# Shaping a minibinder against ribosomal protein uL11

How does a helical binder grip a surface made largely of glycines, prolines and short loops? That is the problem at this site on large ribosomal subunit protein uL11 from Ruegeria sp. A methionine and an isoleucine offer nonpolar surface, but they sit among amides, charged side chains and backbone groups, which need new partners if a binder displaces their water.

Target sequence: MAKKLVGSMKLQVPAGQANPSPPVGPALGQRGINIMEFCKAFNAKTADMEPGAPCPTVITYYQDKSFTMDIKTPPASYYLKKAAKIKSGANNPSRETAGTVTAAQVKEIAEAKMKDLNANDIEAAMQIILGSARSMGIEVK

Starting minibinder, 75 residues: SYEAIEEMILRKYIEALRRLQEEGLTKEDLERIYREFREELRRLRRRYRARRIQRFIDMVDDAFYYNFLYIYRQQ

Backbone model:
């Protein structure tokens, strides 16, 4: 018996910390999704990640109340801010540096992001991360 | 173990949700089922004092409220 698709939705959910609080609980409840089942499944799938890391998540839900989830890796900006030990990028990246990262750190971020970037090799993934760093005012050394 | 207690509470949540879906014919029925589950959660809070269990009950309480609200609005 084929499942009937009702729709999909996107939420940003903190790794290991999904809970019924707004906005997650009301969004899931409005679509008839079993909220505790979602939280348990999400937290299990993100147990290996840093707690609280922001995960963009696409949830597909069906008429029989079942759902699937596609948990994306945190944004490159999240990883770059942590590596550079800053809370925000530079206000004017062309005139000042908000922080620095090393090439090794860029490689680690690229490896973590590779499955979401659809990059065929690590060099292509690293170029994407370097572009993000430049736009945030983070120098690579 | 904490896991065993949490599984027991989760089973109660699932059964309460089934009651809302299958036994809640009127808004009054839904409200009664909701209050009965909230009273069960209060009994569990008194019995299981550990902070981990209290937090889990808080999560279940919130989850049940939002699942209840969806069904309630369909009436």

All structures here come from modelling, and the effects on binding are predicted from those interfaces, not measured. Every substitution is in the binder, and each variant is built from and compared with the running best, initially the starting design.

## Round 1: Tyr13 to Gln, Ala63 to Ser

With Tyr13 to Gln in helix 1 and Ala63 to Ser in helix 3, the modelled interface deteriorates. Tyr13 hydrogen bonds to target Asn34 and lies against Asn34 and Met36, while Ala63 nestles among target Pro20, Ile35 and Met36. The variant cannot be placed reliably, so its contacts are unknown. Losing the ring or putting a hydroxyl in a nonpolar spot could each be costly.

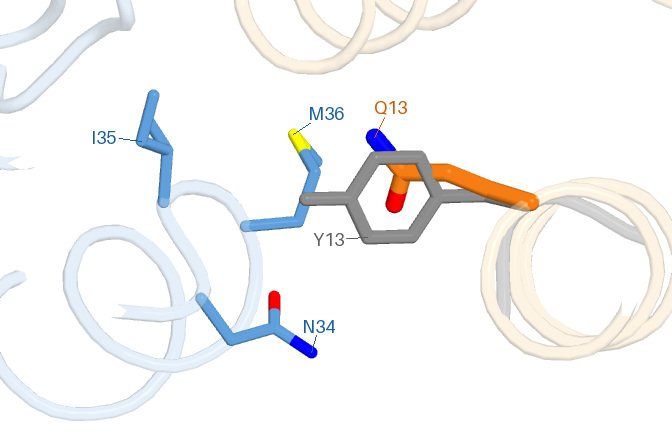
Binder Tyr13 to Gln beside target Asn34, Ile35 and Met36, with the old side chain gray, the new one orange and target residues blue. Each close-up shows one of several predicted models, with close polar atoms joined by dashes; the text goes by what most predictions agree on, which may be fewer bonds.

## Round 2: Ile71 to Tyr

Ile71 to Tyr, in helix 3, is expected to hurt binding. Ile71 has no lasting contact with the target and the tyrosine variant has no dependable docked position, so contacts do not explain the result.

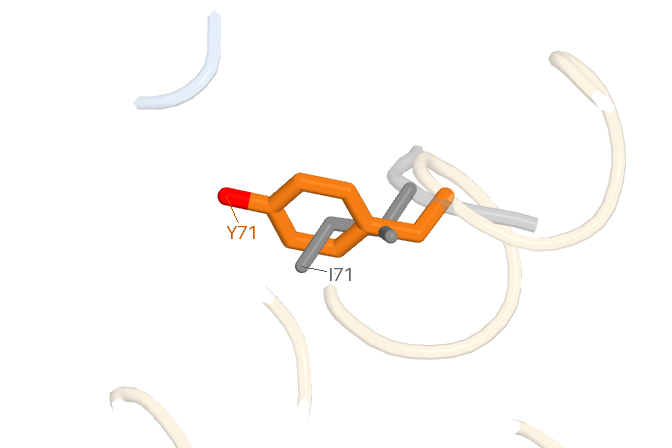
Binder Ile71 to Tyr, with no target residue near enough to draw.

## Round 3: Asp62 to Lys, Tyr66 to Trp

The variant carrying Asp62 to Lys and Tyr66 to Trp, both in helix 3, is predicted to bind worse. Asp62 touches target Pro20, and Tyr66 covers target Gly25 and Pro26. Where the replacements sit is uncertain. The larger indole may fit poorly, but its effect cannot be separated from the charge reversal.

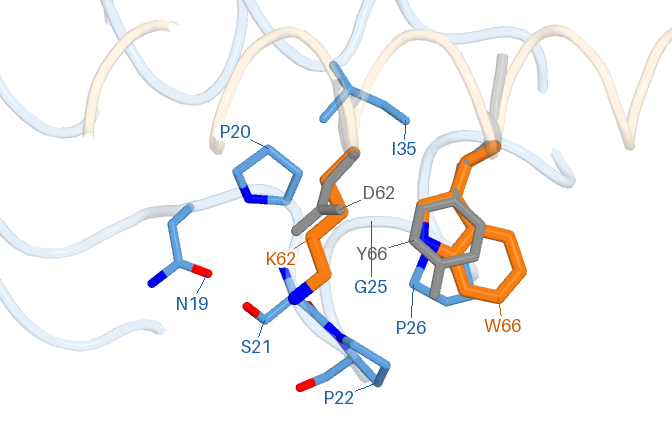
Binder Tyr66 to Trp and Asp62 to Lys near target Pro20, Pro22, Gly25 and Pro26.

## Round 4: Met59 to Gln, Tyr66 to Val

Pairing Met59 to Gln with Tyr66 to Val in helix 3 makes the modelled interface deteriorate. Met59 spans target Asn19, Pro20 and Met36, and no clear binding arrangement emerges for the variant. Glutamine has similar length but is more polar, while valine may be too short to cover target Gly25 and Pro26.

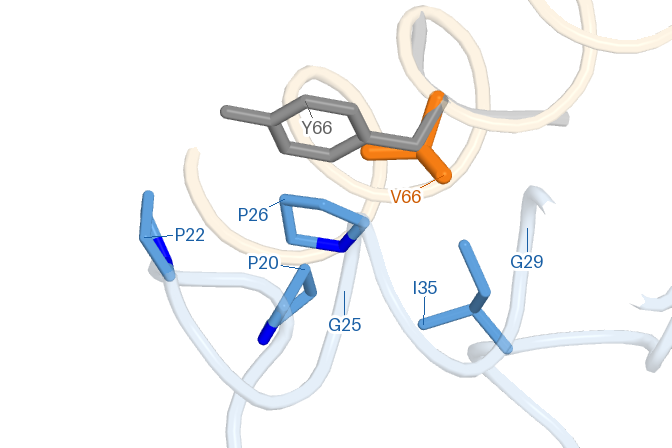
Binder Tyr66 to Val with target Gly25, Pro26 and Ile35.

## Round 5: Phe56 to Trp, Met59 to Tyr

Phe56 to Trp and Met59 to Tyr, a turn apart in helix 3, are together expected to hurt. Both original side chains lean on target Met36. The new geometry is unresolved, though enlarging two neighbors around the same methionine could plausibly crowd it.

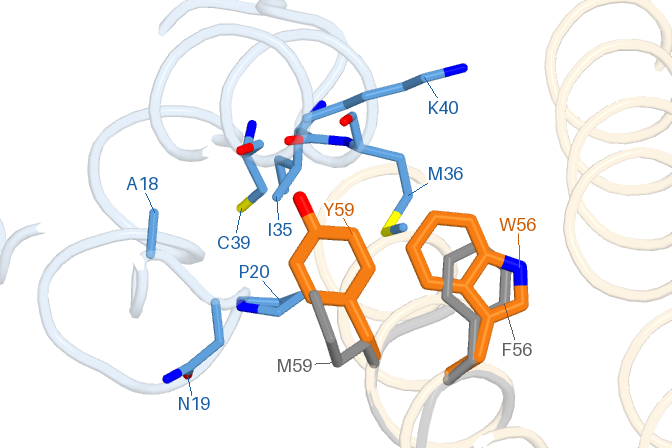
Binder Met59 to Tyr and Phe56 to Trp near target Asn19, Pro20, Met36 and Lys40.

## Round 6: Tyr66 to Glu, Tyr70 to Leu

After Tyr66 to Glu and Tyr70 to Leu in helix 3, the design is predicted to bind worse. The tyrosines follow a glycine-rich stretch of the target, Tyr66 over Gly25 and Pro26, and Tyr70 over Gly29, Gln30 and Gly32. Glycine leaves the backbone accessible to a flat ring. Losing that packing is a possible cause, although the variant's own contacts cannot be assigned.

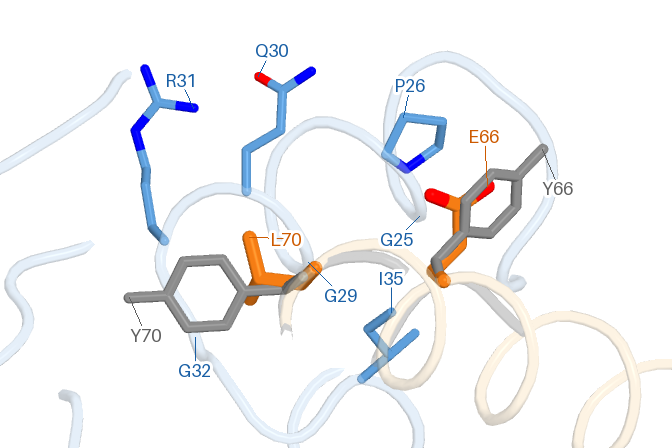
Binder Tyr66 to Glu and Tyr70 to Leu alongside target Gly25, Pro26, Gly29, Gln30 and Gly32.

## Round 7: Tyr13 to Trp, Asp62 to Leu

With Tyr13 to Trp in helix 1 and Asp62 to Leu in helix 3, the modelled interface improves. Trp13 still rests on target Asn34 and Met36 but lacks tyrosine's hydrogen bond to Asn34. Leu62 meets target Pro20, as the aspartate does.

A hydrocarbon side chain should suit a proline ring better than a carboxylate, which is costly to strip of water. That is an inference, since neither substitution is tested alone. Both carry forward into the running best.

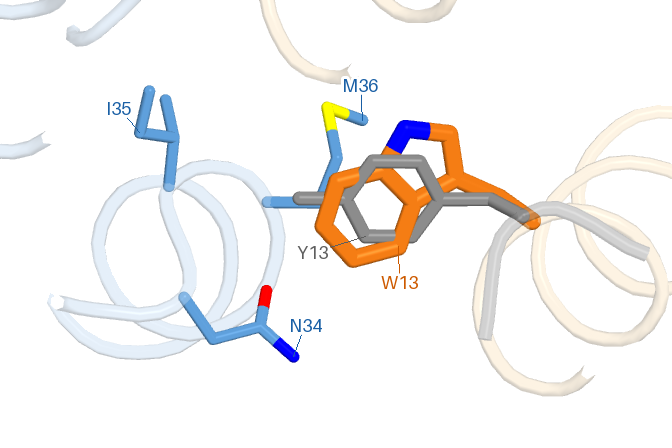
Binder Tyr13 to Trp beside target Asn34, Ile35 and Met36.

## Round 8: Leu17 to Lys

Leu17 to Lys, in helix 1, is expected to hurt badly. Leu17 sits against target Asn34, and the lysine variant gives no trustworthy complex. Leucine may shelter the hydrogen bonds around this loop, a job for which a flexible, charged side chain is poorly suited.

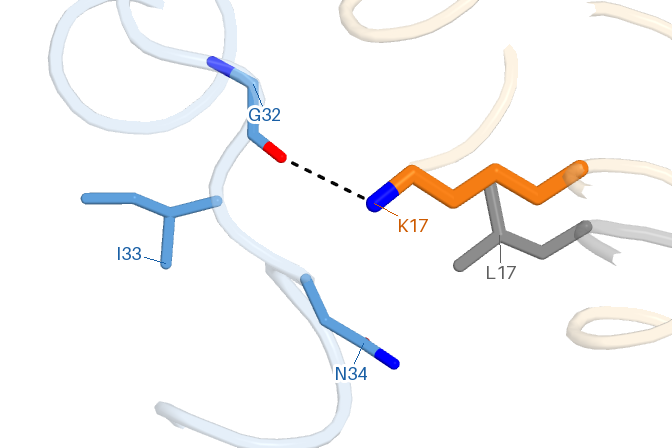
Binder Leu17 to Lys near target Gly32, Ile33 and Asn34.

## Round 9: Leu17 to Ala, Tyr66 to Asp

Combining Leu17 to Ala with Tyr66 to Asp gives a design predicted to bind far worse. In the running best, Leu17 reaches target Asn34, and Tyr66 reaches target Ile35 as well as Gly25 and Pro26. The variant's placement is uncertain, but both replacements are shorter and probably give up packing, and aspartate adds a charge facing nonpolar surface.

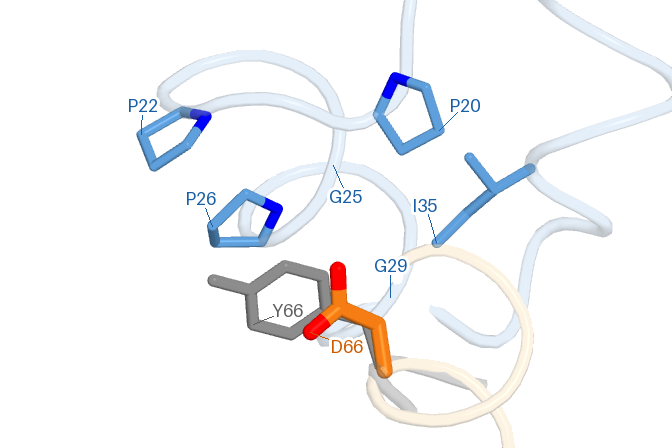
Binder Tyr66 to Asp with target Gly25, Pro26 and Ile35.

## Round 10: Glu31 to Arg

On changing Glu31 to Arg in helix 2, the modelled interface deteriorates sharply. Glu31 has no persistent target partner, and the variant does not dock convincingly. The charge reversal might disturb the binder itself, but the contacts offer no explanation.

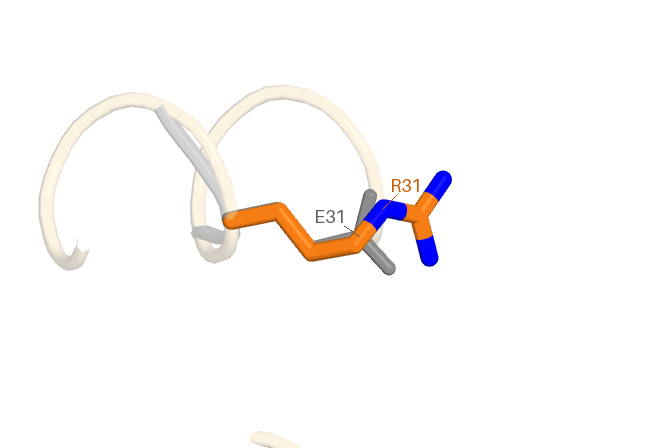
Binder Glu31 to Arg, with no target residue within drawing range.

## Round 11: Leu10 to Phe, Leu62 to Phe

Leu10 to Phe in helix 1 and Leu62 to Phe in helix 3 are jointly expected to hurt a great deal. Leu10 contacts target Met36 and Lys40, and Leu62 contacts target Pro20. Neither new ring can be located with confidence. One may be too bulky for its surroundings, but this pair cannot show which.

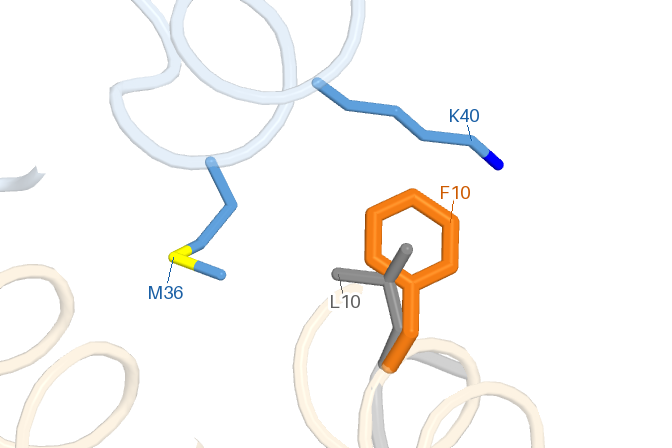
Binder Leu10 to Phe beside target Met36 and Lys40.

## Round 12: Leu10 to Tyr, Ala63 to Lys

The design with Leu10 to Tyr and Ala63 to Lys is predicted to bind much worse. Ala63 fits its methyl group among target Pro20, Ile35 and Met36, where a long, charged lysine probably lacks room. With no reliable model of the complex, a cost from replacing Leu10 beside target Met36 and Lys40 also remains possible.

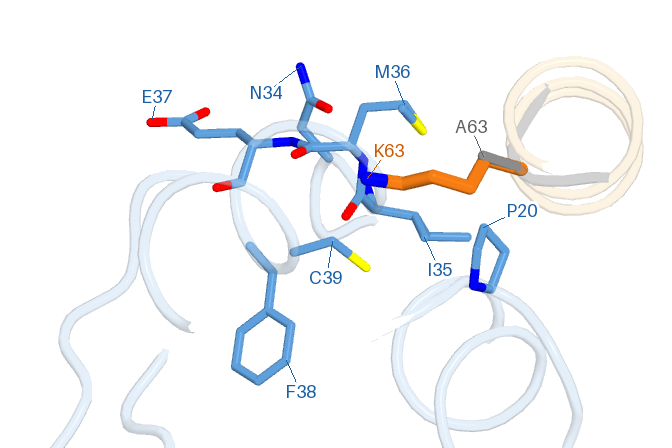
Binder Ala63 to Lys among target Pro20, Ile35, Met36 and their neighbors.

## Round 13: Tyr66 to Val

With Tyr66 to Val alone, the modelled interface deteriorates severely. Valine's contacts are undetermined, but it is unlikely to span target Gly25, Pro26 and Ile35 as the ring does, and its beta branching is less favorable in a helix. Unlike round 4, this comparison ties the loss to position 66.

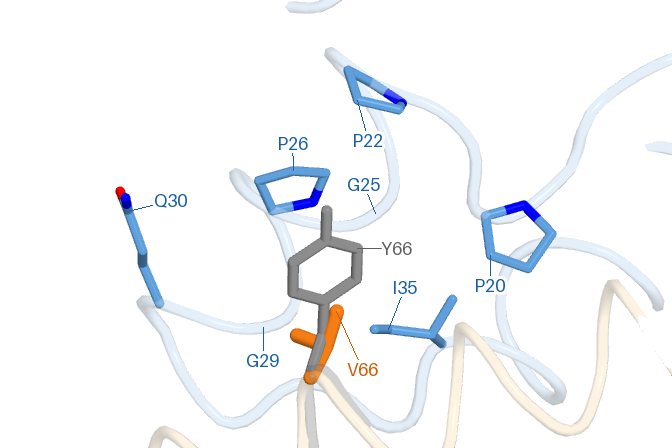
Binder Tyr66 to Val near target Gly25, Pro26, Gly29 and Ile35.

## Round 14: Leu17 to Arg, Tyr66 to Arg

Leu17 to Arg together with Tyr66 to Arg is expected to hurt greatly. The original residues rest on target Asn34 and the Gly25, Pro26 and Ile35 patch, respectively, while the variant finds no well-defined position. Arginine has ample reach, so charge or shape is the likelier problem at one or both sites.

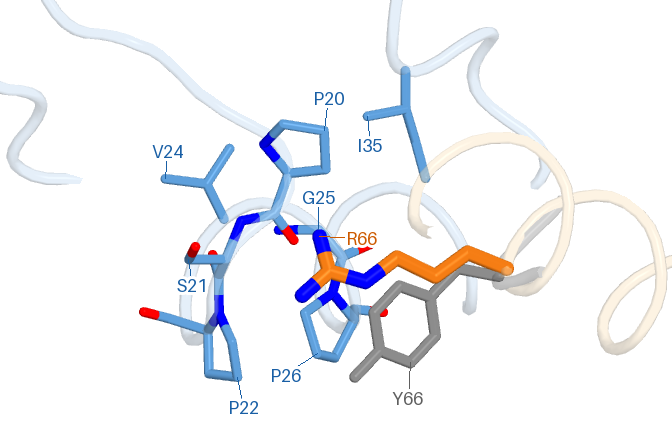
Binder Tyr66 to Arg with target Pro22, Gly25, Pro26 and Ile35.

## Round 15: Ile14 to Asn

After Ile14 to Asn in helix 1, the design is predicted to bind far better. Ile14 makes no consistent target contact, whereas Asn14 hydrogen bonds to target Glu37. Elsewhere, binder Leu10 loses its contact with target Lys40.

The likely benefit is that an amide donor replaces a nonpolar group near a carboxylate, giving this polar edge of the site a partner. Asn14 joins Trp13 and Leu62 in the running best.

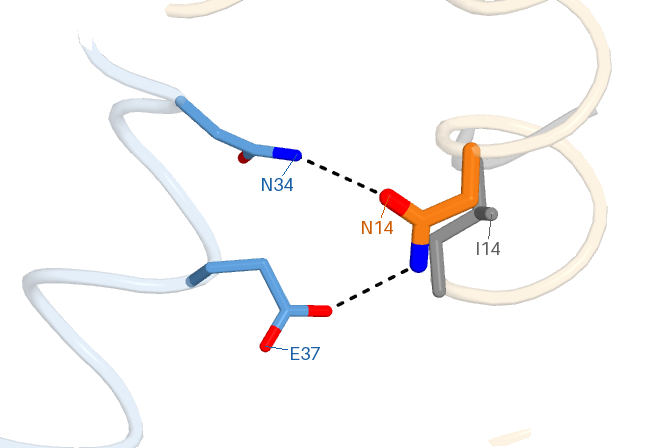
Binder Ile14 to Asn beside target Asn34 and Glu37.

## Round 16: Met59 to Glu, Ala63 to Ser

With Met59 to Glu and Ala63 to Ser, the modelled interface deteriorates steeply. In the running best, Met59 lies on target Asn19 and Pro20, and Ala63 on target Pro20, Ile35 and Met36. The new contacts are unknown, but burying polar groups here is probably expensive. Ser63 also appears in round 1, again with a second substitution, so its own share is unclear.

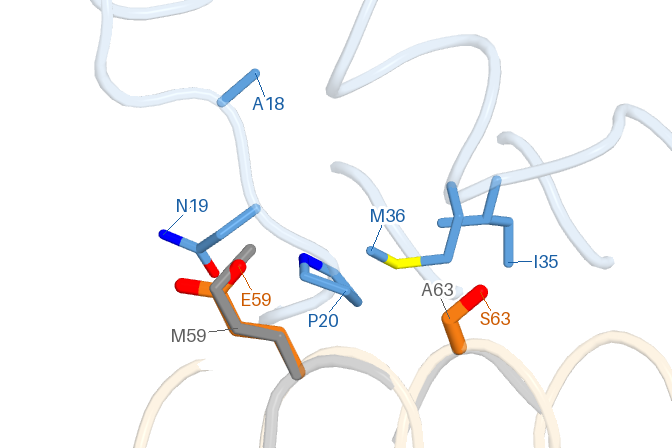
Binder Ala63 to Ser and Met59 to Glu near target Asn19, Pro20, Ile35 and Met36.

## Round 17: Leu10 to Phe, Trp13 to Tyr

Leu10 to Phe and Trp13 to Tyr, both in helix 1, are together expected to help. Where Leu10 touches only target Met36, Phe10 also reaches Glu37 and Lys40. Tyr13 keeps tryptophan's packing against target Asn34 and Met36, and adds hydrogen bonds to Asn34 and the backbone of Ile35 and Met36. Binder Met59 regains target Met36, while Asn14 loses its bond to target Glu37.

Broader packing and the restored hydroxyl may both contribute, and both substitutions carry forward. Phe10 is tolerated here, which casts suspicion on Phe62 in round 11, although the surrounding sequence differs.

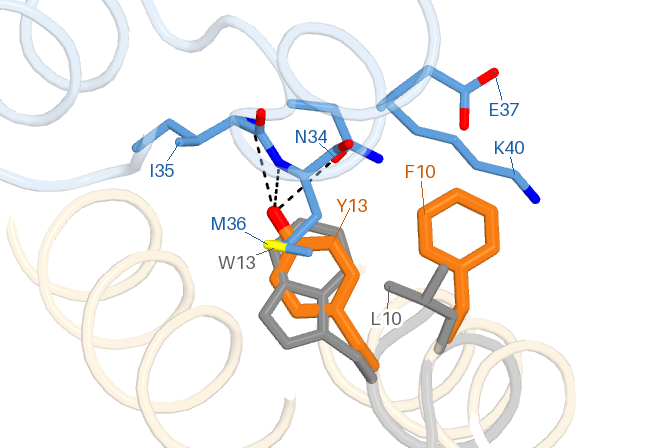
Binder Trp13 to Tyr and Leu10 to Phe with target Asn34, Ile35, Met36, Glu37 and Lys40.

## Round 18: Leu62 to Ile, Asn67 to Glu

Leu62 to Ile and Asn67 to Glu, in helix 3, leave predicted binding about the same. Ile62 keeps the contact with target Pro20. Asn67 hydrogen bonds to the backbone of target Ile33 and Ile35, whereas Glu67 retains only the bond and packing with Ile35, consistent with a carboxylate that accepts hydrogen bonds but cannot donate them.

Binder Phe56, Tyr66 and Tyr70 gain contacts with target Lys40, Pro22 and Pro26, respectively. Binder Tyr13 loses its hold on target Asn34 and its bond to the Ile35 backbone. These shifts may cancel out, and neither substitution is kept.

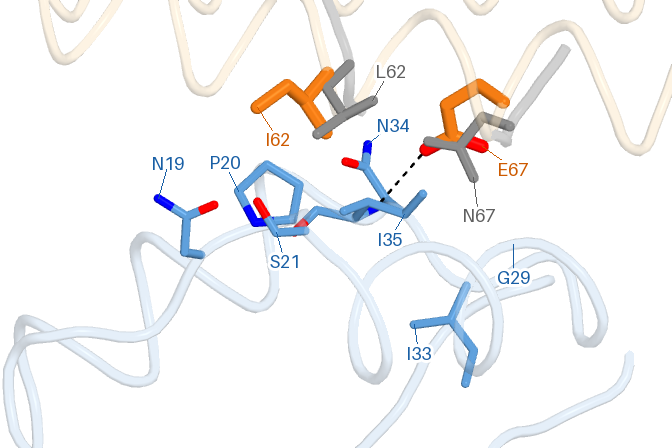
Binder Asn67 to Glu and Leu62 to Ile near target Pro20, Ile33, Asn34 and Ile35.

## The overall best and what this target wants

The best design is the one from round 17, predicted to bind far better than the start. Its net substitutions are Leu10 to Phe, Ile14 to Asn and Asp62 to Leu, with tyrosine back at position 13.

Final sequence: SYEAIEEMIFRKYNEALRRLQEEGLTKEDLERIYREFREELRRLRRRYRARRIQRFIDMVDLAFYYNFLYIYRQQ

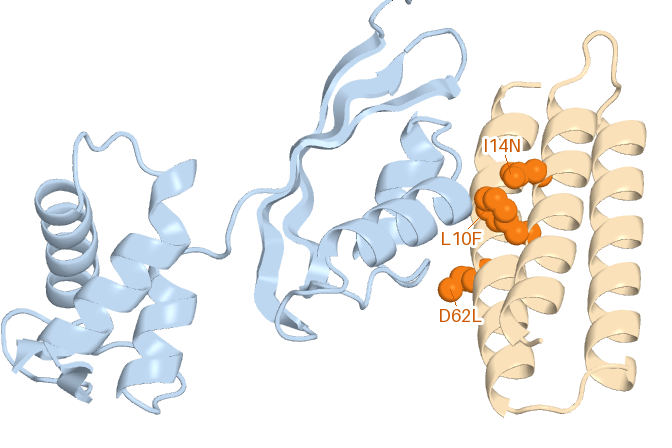
The whole final complex, with the target pale blue, the binder pale orange and side chains that differ from the start as orange spheres.

The predictions favor nonpolar packing around target Pro20, Ile35 and Met36. Binder helix 3 supplies it through Phe56, Met59, Val60, a small Ala63 and an aliphatic residue at 62, either leucine or apparently isoleucine. Further along, the rings of Tyr66 and Tyr70 cover the target's glycine-rich stretch, and Asn67 hydrogen bonds to its backbone.

On helix 1, the favored combination is Phe10 and Leu17 for packing, Tyr13 for both ring and hydroxyl, and a small amide at 14. In the final model, Asn14 bonds to target Asn34 instead of Glu37, so its partner is less certain than its predicted benefit. Binder Glu7 also forms a salt bridge with target Lys40.

The clearest things to avoid at the interface are valine at 66 and lysine at 17, each predicted to be very costly alone. Paired substitutions also argue, less directly, against polar or charged residues at 59 and 63 and extra bulk at 56 and 59. Positions without steady target contacts need care too, since the predictions disfavor both arginine at 31 and tyrosine at 71.